The surface this binder covers is a patch of helix and loops, mixing charged and hydrophobic side chains, on the Thoeris protein ThsB, a TIR-like domain-containing protein from the Bacteroidota/Chlorobiota group.

Target sequence: MGLLEWLFGAEENNNERRKKVFISFAIEDIQYRNYLVEQAKKKNSPFYFIDMSAKKAWKQSEWKKRCRTKIKQCDGVIALLSKKTHLAGGARWEIQCAREEEVKIIGMHIFKNNKGAIPTELKGKRVIEWNWNNLEKFINQL

Starting minibinder, 88 residues: DEAMSERVAAVFKEVGDFLSNNFGLTKDEIEALLFVLASPYVPEEDIEEFREYLKERLGDKYDEMVERLKKLVAPYTDILDVDRVFPN

This is the structural model for those sequences.
Amino acid sequence: MGLLEWLFGAEENNNERRKKVFISFAIEDIQYRNYLVEQAKKKNSPFYFIDMSAKKAWKQSEWKKRCRTKIKQCDGVIALLSKKTHLAGGARWEIQCAREEEVKIIGMHIFKNNKGAIPTELKGKRVIEWNWNNLEKFINQL
Amino acid sequence: DEAMSERVAAVFKEVGDFLSNNFGLTKDEIEALLFVLASPYVPEEDIEEFREYLKERLGDKYDEMVERLKKLVAPYTDILDVDRVFPN
């Protein structure tokens, strides 16, 4: 039932296909990732999130293979940024993976203040403040 | 604001230190456990796979770890869902 509703909802929309978006984030910022996902659902947005739900750090090589496969399937990546992100090796690896696979990526600051260092893996990539309209512009250009 | 992320970080540090000091879990294992505990979007099959990994990893100490973890995180149910991950 739930799987069919998921597939049916993703495939049955109007003439526009929903975009698959991967979210990279420092684990301490998980409640903001959850909020973003719920906000996208409420707005009936033209995208949905493909979550890296099998973050199996205990099997690092398998985790990276699974993550790369999921990122390759996505139309874009949002990197959520806080002062914790540059210390988050998993999140930074995901950003680098998106660059290597040539998947479009945007950085988005969670907070207006205390933004912290931007990971070098985002060098040359657009970084915005948390703004739904600018996020939708990114998604629509995918 | 930053207050929520700082609270989450503090809880994660407390639980991580507990797991490391008492059960010898590695940093990677602790991060994976915290992720599974904190994310409502992890599919049940991935939770089951991780649970079986922990049973093998901890052997006879697995039941003790679950019991003590549930007690430790009881004040933090808004962040960590131990009953979903360890439903016994």

The patch includes the target's helix around I30 to E38 and loops carrying F25, I27, W58, K83 and F111. All structures and outcomes are computed, not measured: each effect comes from comparing how predicted interfaces score. Every trial makes two mutations in the template, the best binder so far, and is compared with it.

## Trial 1: positions 2 and 12

Q: Binder E2 contacts target F111 and N114, while F12, in helix 1, lies against target I27 and E28. What follows from E to S at position 2 and F to P at position 12?

A: The pair is predicted to be severely damaging, and no reliable binding arrangement emerges. Proline lacks the backbone NH a helix needs, making it the likelier culprit.

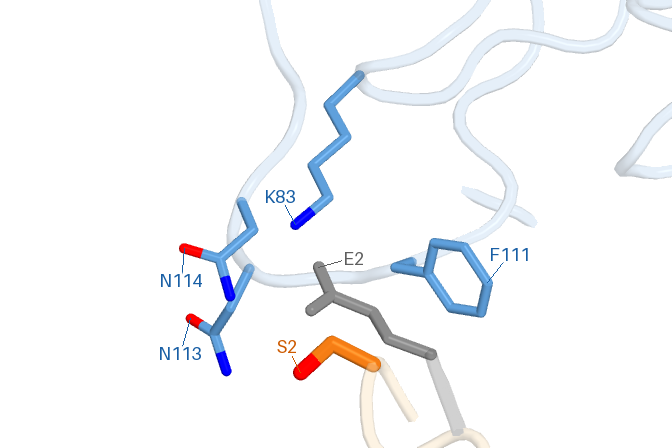
E to S at position 2, overlaid on the earlier pose near target F111 and N114, with the old side chain gray, the new orange and target residues blue. Throughout, dashed lines are the polar contacts of just the one model drawn; the text follows the consensus of the predictions, so the two can differ.

## Trial 2: positions 5 and 35

Q: Binder S5 hydrogen-bonds to target D29, and F35, in helix 2, meets target I27 and K55. How do S to A at position 5 and F to W at position 35 fare?

A: Predicted affinity decreases sharply. A5 touches target F111 but gives up the hydrogen bond, and W35 meets target F25, I27 and A54. The bulky indole may fit this pocket poorly, though either mutation could be responsible.

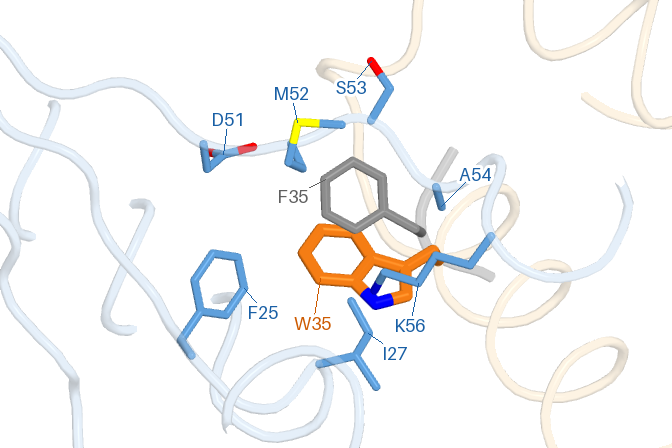
F to W at position 35, near target F25, I27 and A54.

## Trial 3: positions 5 and 35 again

Q: Starting from those same contacts, what about S to Y at position 5 and F to Y at position 35?

A: This variant is superior by the score and becomes the template. Y5 spreads across target E28, D29, K83 and F111. Y35 nestles among target F25, I27, I30, M52 and S53 and hydrogen-bonds to the M52 backbone. Tyrosine's ring and hydroxyl plausibly suit these partly greasy, partly polar sites.

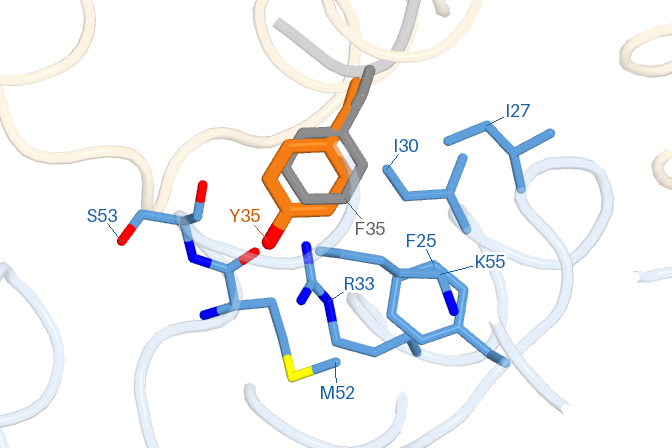
F to Y at position 35, among target F25, I27, I30 and M52.

## Trial 4: positions 32 and 50

Q: Binder A32 grazes target A57 and W58, and F50, in helix 3, rests against that same tryptophan. What do A to V at position 32 and F to L at position 50 do?

A: They are predicted to impair binding. V32 touches target K56 and W58, and L50 still reaches W58, but binder S39 loses its hydrogen bond to target R33. Valine may crowd the loop, or leucine may replace a ring poorly.

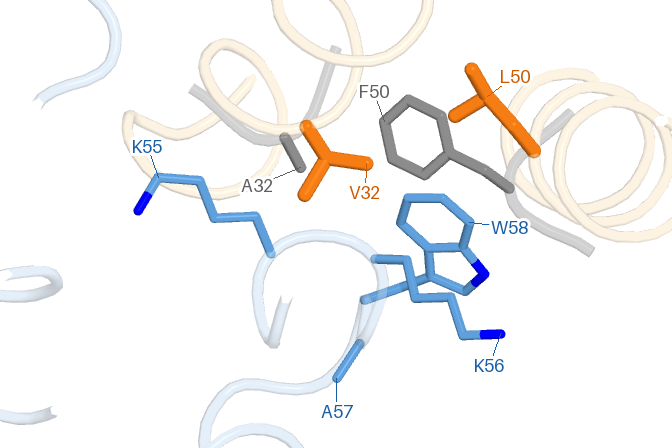
A to V at position 32 and F to L at position 50, near target K56 and W58.

## Trial 5: positions 35 and 50

Q: Binder Y35 bonds to the target's M52 backbone, and F50 contacts target W58. What happens with Y to F at position 35 and F to W at position 50?

A: The result is inferior by the score. W50 adds contact with target K56, while F35 keeps its hydrophobic neighbors but cannot make the hydrogen bond. That hints at a useful hydroxyl, although the larger W50 may share the blame.

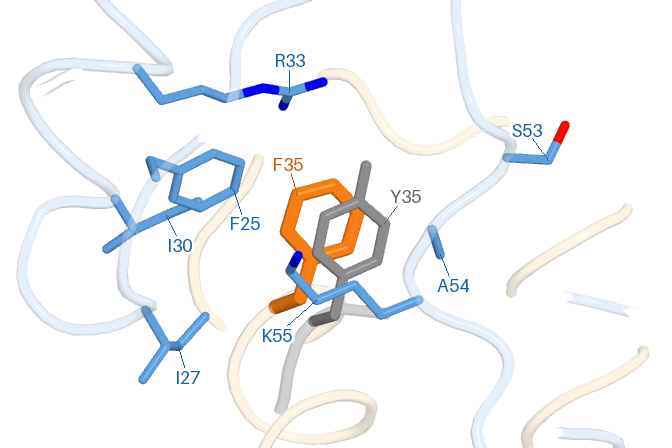
Y to F at position 35, beside target F25, I27, I30 and R33.

## Trial 6: positions 7 and 32

Q: Binder R7 has no lasting target contact, and A32 only brushes target A57 and W58. Do R to Y at position 7 and A to S at position 32 matter?

A: Together they are predicted to be advantageous, and both enter the template. Y7 finds no steady partner either, but S32 hydrogen-bonds to the target backbone at K55 and A57 and touches W58. A small hydroxyl reaching the loop's backbone is the more visible explanation.

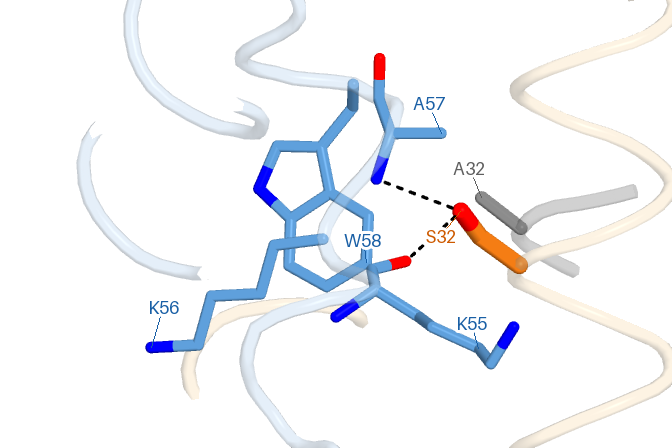
A to S at position 32, beside target K55, A57 and W58.

## Trial 7: positions 41 and 50

Q: Binder Y41, in a loop, lies along target R33, N34 and V37, hydrogen-bonding to E38 and the N34 backbone; F50 meets target W58. What comes of Y to F at position 41 and F to Y at position 50?

A: The exchange is predicted to be tolerated, with little change, and the template stays. F41 covers target N34, V37, E38 and K41 without those hydrogen bonds, and Y50 retains W58. The rings seem to matter more than the hydroxyls.

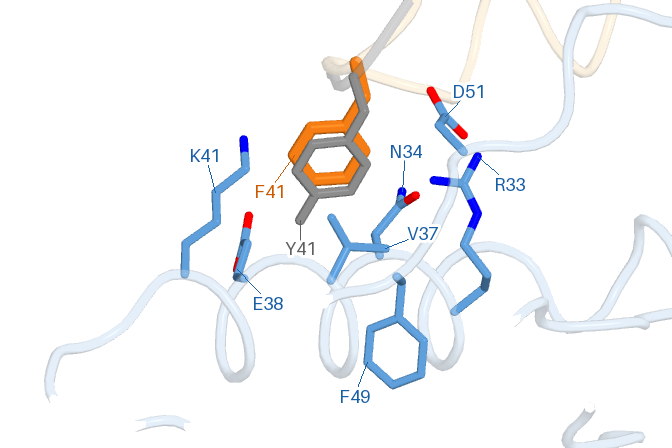
Y to F at position 41, along target N34, V37, E38 and K41.

## Trial 8: positions 31 and 32

Q: Binder E31 skims target I27, and S32 bonds to the backbone of target K55 and A57. How does helix 2 take E to V at position 31 and S to V at position 32?

A: Predicted affinity decreases steeply, and the model cannot place the binder with confidence. Valine lacks serine's hydroxyl, and adjacent beta-branched residues may also destabilize the helix.

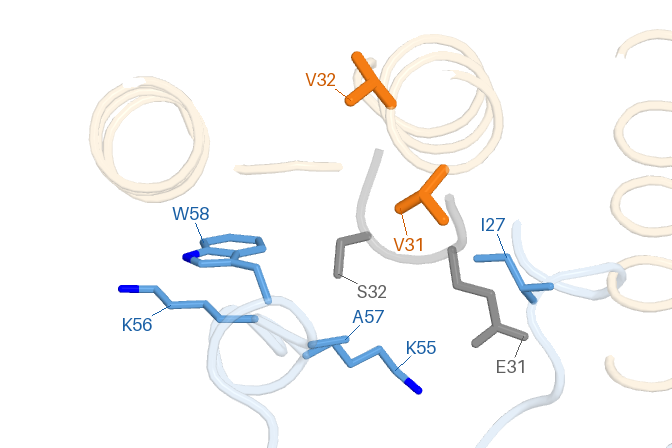
E to V at position 31 and S to V at position 32, overlaid on the earlier pose near target I27, K55 and A57.

## Trial 9: positions 41 and 42

Q: Binder Y41 covers the target helix around N34, and V42 lightly touches target D51. What is the effect of Y to R at position 41 and V to I at position 42?

A: They are predicted to impair binding greatly. Neither new residue holds a target contact, and binder S39 and P40 lose target R33 and N34. Without its ring, this binder loop probably loses its anchor.

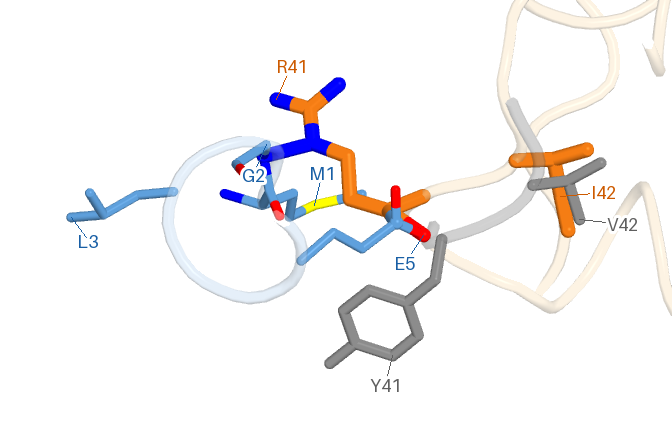
Y to R at position 41 and V to I at position 42, with the old binder overlaid on the new pose, near target M1, G2, L3 and E5.

## Trial 10: positions 4 and 53

Q: Binder M4 leans on target Y32, and binder Y53 on target W58. Where do M to N at position 4 and Y to A at position 53 lead?

A: To a design that is inferior by the score. N4 scarcely reaches target Y32, while A53 still touches W58. Both mutations remove hydrophobic bulk, probably leaving these target rings less covered.

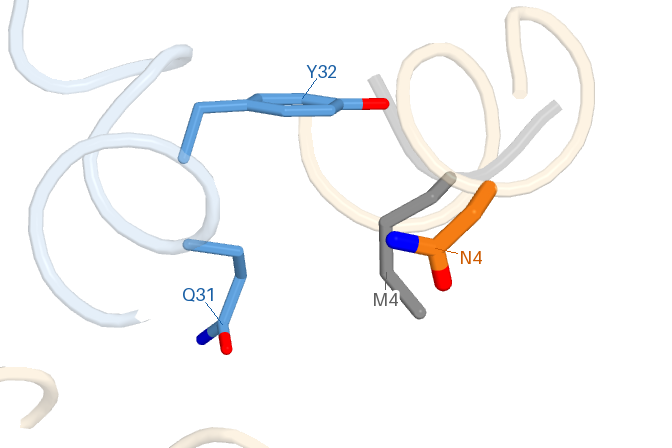
M to N at position 4, near target Q31 and Y32.

## Trial 11: positions 32 and 79

Q: Binder S32 bonds to the target loop at K55 and A57, and I79 touches target Q31. What about S to E at position 32 and I to M at position 79?

A: Predicted affinity decreases. E32 meets target A54 without the backbone bonds, and M79 only grazes Q31. Despite the target's nearby lysines, glutamate forms no salt bridge and may be too long for this spot.

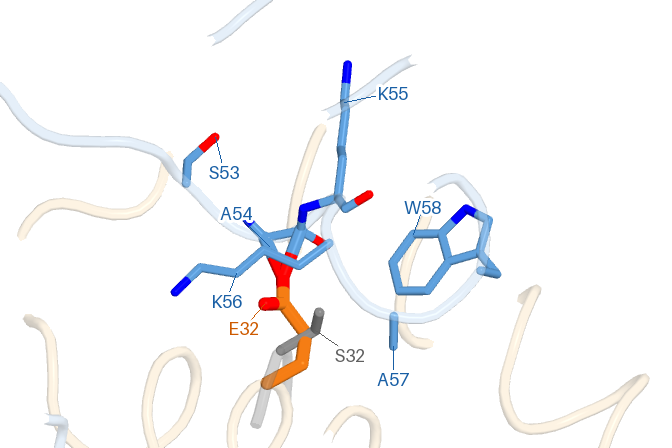
S to E at position 32, beside target A54, K55 and A57.

## Trial 12: positions 28 and 39

Q: Binder D28 sits against target A57, and S39 hydrogen-bonds to target R33. How do D to I at position 28 and S to T at position 39 turn out?

A: They are predicted to be very damaging. I28 touches target Q60 instead, and T39 loses the bond to R33. Isoleucine removes a negative charge beside a lysine-rich loop, and threonine's methyl may hinder the hydroxyl's approach; either could explain the loss.

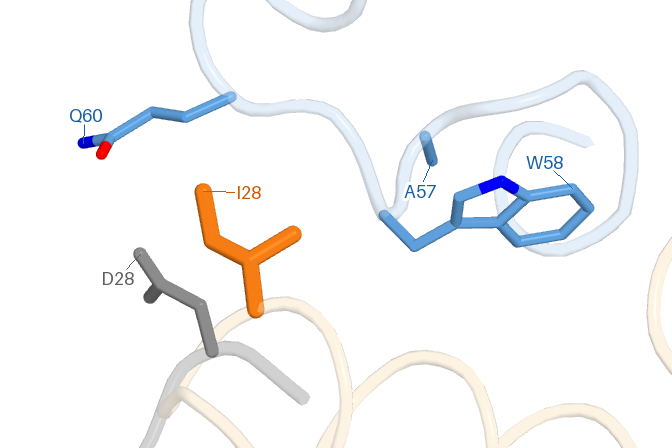
D to I at position 28, near target A57, W58 and Q60.

## Trial 13: positions 39 and 41

Q: Binder S39 and Y41 hydrogen-bond to the target helix at R33, N34 and E38. What results from S to M at position 39 and Y to K at position 41?

A: The pair is predicted to impair binding. M39 finds target F25 and I30, but K41 holds no steady contact, and binder F12 and A38 lose target I30. Methionine's new contacts apparently cannot make up for the missing ring and hydrogen bonds.

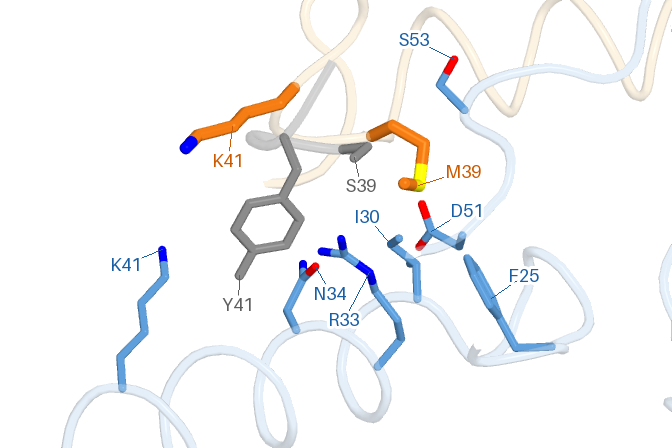
S to M at position 39 and Y to K at position 41, near target F25, I30, R33 and N34.

## Trial 14: positions 1 and 2

Q: The backbone of binder D1 hydrogen-bonds to target Y32, and E2 contacts target F111 and N114. What do D to S at position 1 and E to T at position 2 bring?

A: Predicted affinity increases, and this becomes the template. S1 brushes target Y32 and F111, and T2 keeps F111, but both hydrogen bonds disappear. The contacts do not readily explain the gain; shedding two negative charges may help.

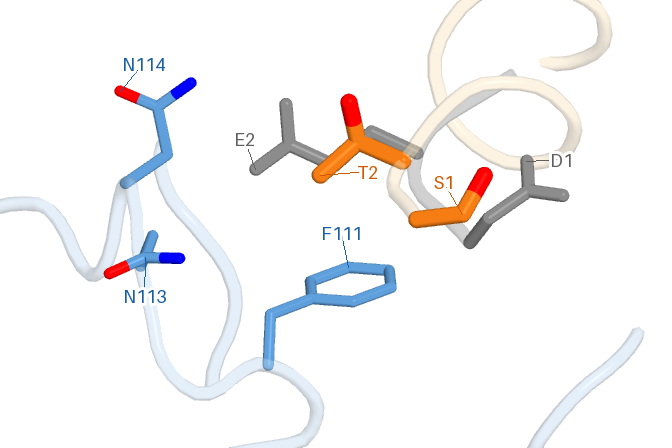
D to S at position 1 and E to T at position 2, near target F111 and N114.

## Trial 15: positions 5 and 46

Q: Binder Y5 now spans target E28, S82, K83 and F111, while D46 has only glancing contact with target S53 and K56. What follows Y to A at position 5 and D to F at position 46?

A: The variant is far inferior by the score. F46 gains contact with target S53, K56 and W58, but A5 keeps only F111, and binder E6 loses its salt bridge to target K83. Removing the tyrosine probably loosens helix 1.

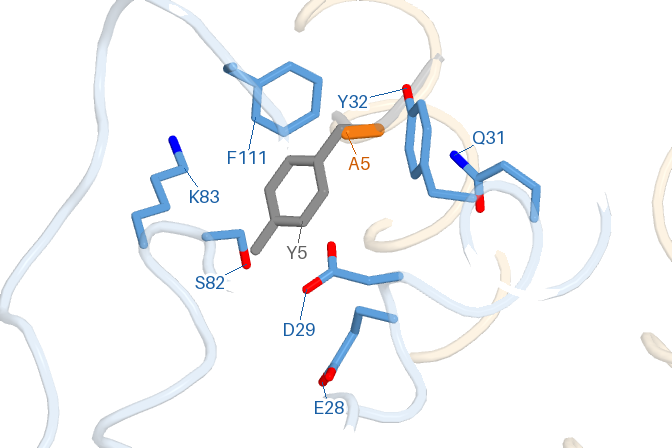
Y to A at position 5, among target E28, S82, K83 and F111.

## Trial 16: positions 29 and 41

Q: Binder E29 touches target A57, and Y41 lies on the target helix, bonding to N34 and E38. How do E to D at position 29 and Y to R at position 41 compare?

A: They are predicted to be strongly damaging. The shorter D29 has no stable contact, and R41 sits near the like charge of target K41. Repulsion may compound the loss of the ring, in keeping with the other basic residues tried here.

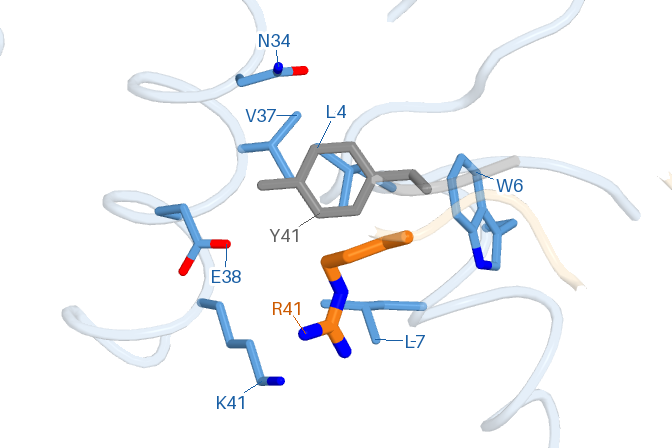
Y to R at position 41, near target N34, E38 and K41.

## Trial 17: positions 5 and 39

Q: Binder Y5 reaches from target E28 to F111, and S39 bonds to target R33. What happens with Y to S at position 5 and S to D at position 39?

A: Predicted affinity decreases greatly. S5 hydrogen-bonds to target D29, and D39 touches target I30 and forms a salt bridge with R33, but binder Y35 loses hydrogen bonds to target R33 and D51. The new polar links likely cannot repay the lost ring, and aspartate may disturb Y35.

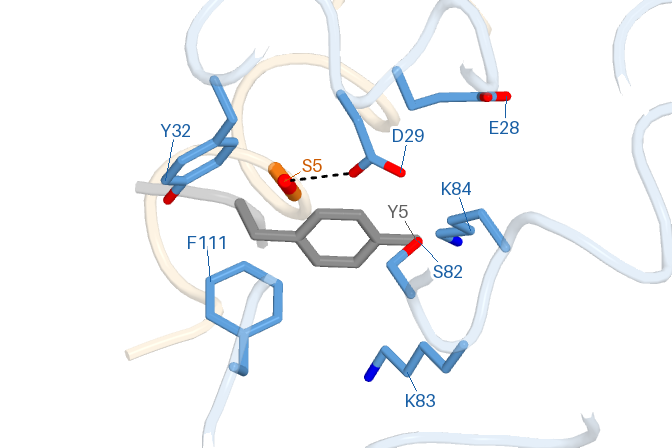
Y to S at position 5, near target E28, D29, K83 and F111.

## Trial 18: positions 4 and 40

Q: Binder M4 now just grazes target Y32, and P40 rests against target N34. What is the outcome of M to I at position 4 and P to V at position 40?

A: They are predicted to impair binding severely. I4 lightly touches target Q31 and Y32, V40 has no lasting contact, and binder Y41 loses its bond to the target's N34 backbone. Proline's rigidity may be what holds this loop in shape.

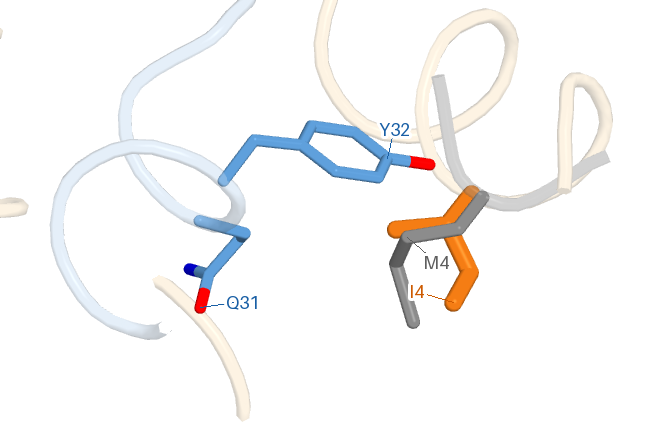
M to I at position 4, near target Q31 and Y32.

## What this target wants

The best design comes from trial 14 and carries the mutations of trials 3, 6 and 14. It is far superior to the start by the score, with a confidently predicted interface.

Final sequence: STAMYEYVAAVFKEVGDFLSNNFGLTKDEIESLLYVLASPYVPEEDIEEFREYLKERLGDKYDEMVERLKKLVAPYTDILDVDRVFPN

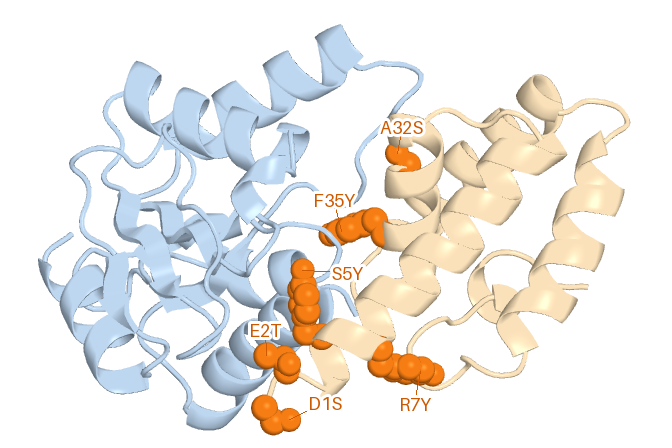
The final complex, with the target pale blue, the binder pale orange and side chains that differ from the start as orange spheres.

Since mutations came in pairs, individual roles remain inferences. The predictions favor aromatic side chains across the interface: tyrosine at binder position 5 against target E28, K83 and F111; phenylalanine at 12 against target I27 and I30; and tyrosine at 35, with its ring by target F25 and I27 and its hydroxyl bonding to nearby polar groups. They also favor tyrosine or phenylalanine at 41 on the target helix, and rings at 50 and 53 against target W58.

Between these, the predictions favor serine at binder position 32 for the target's K55 backbone, serine at 39 for target R33, and proline at 40. Small neutral residues suit positions 1 and 2, and the best design keeps acidic side chains at 6, 28 and 49 paired with target lysines. They disfavor proline within helix 1, small residues at 5, valine or glutamate at 32, tryptophan at 35, and positive charge at 41.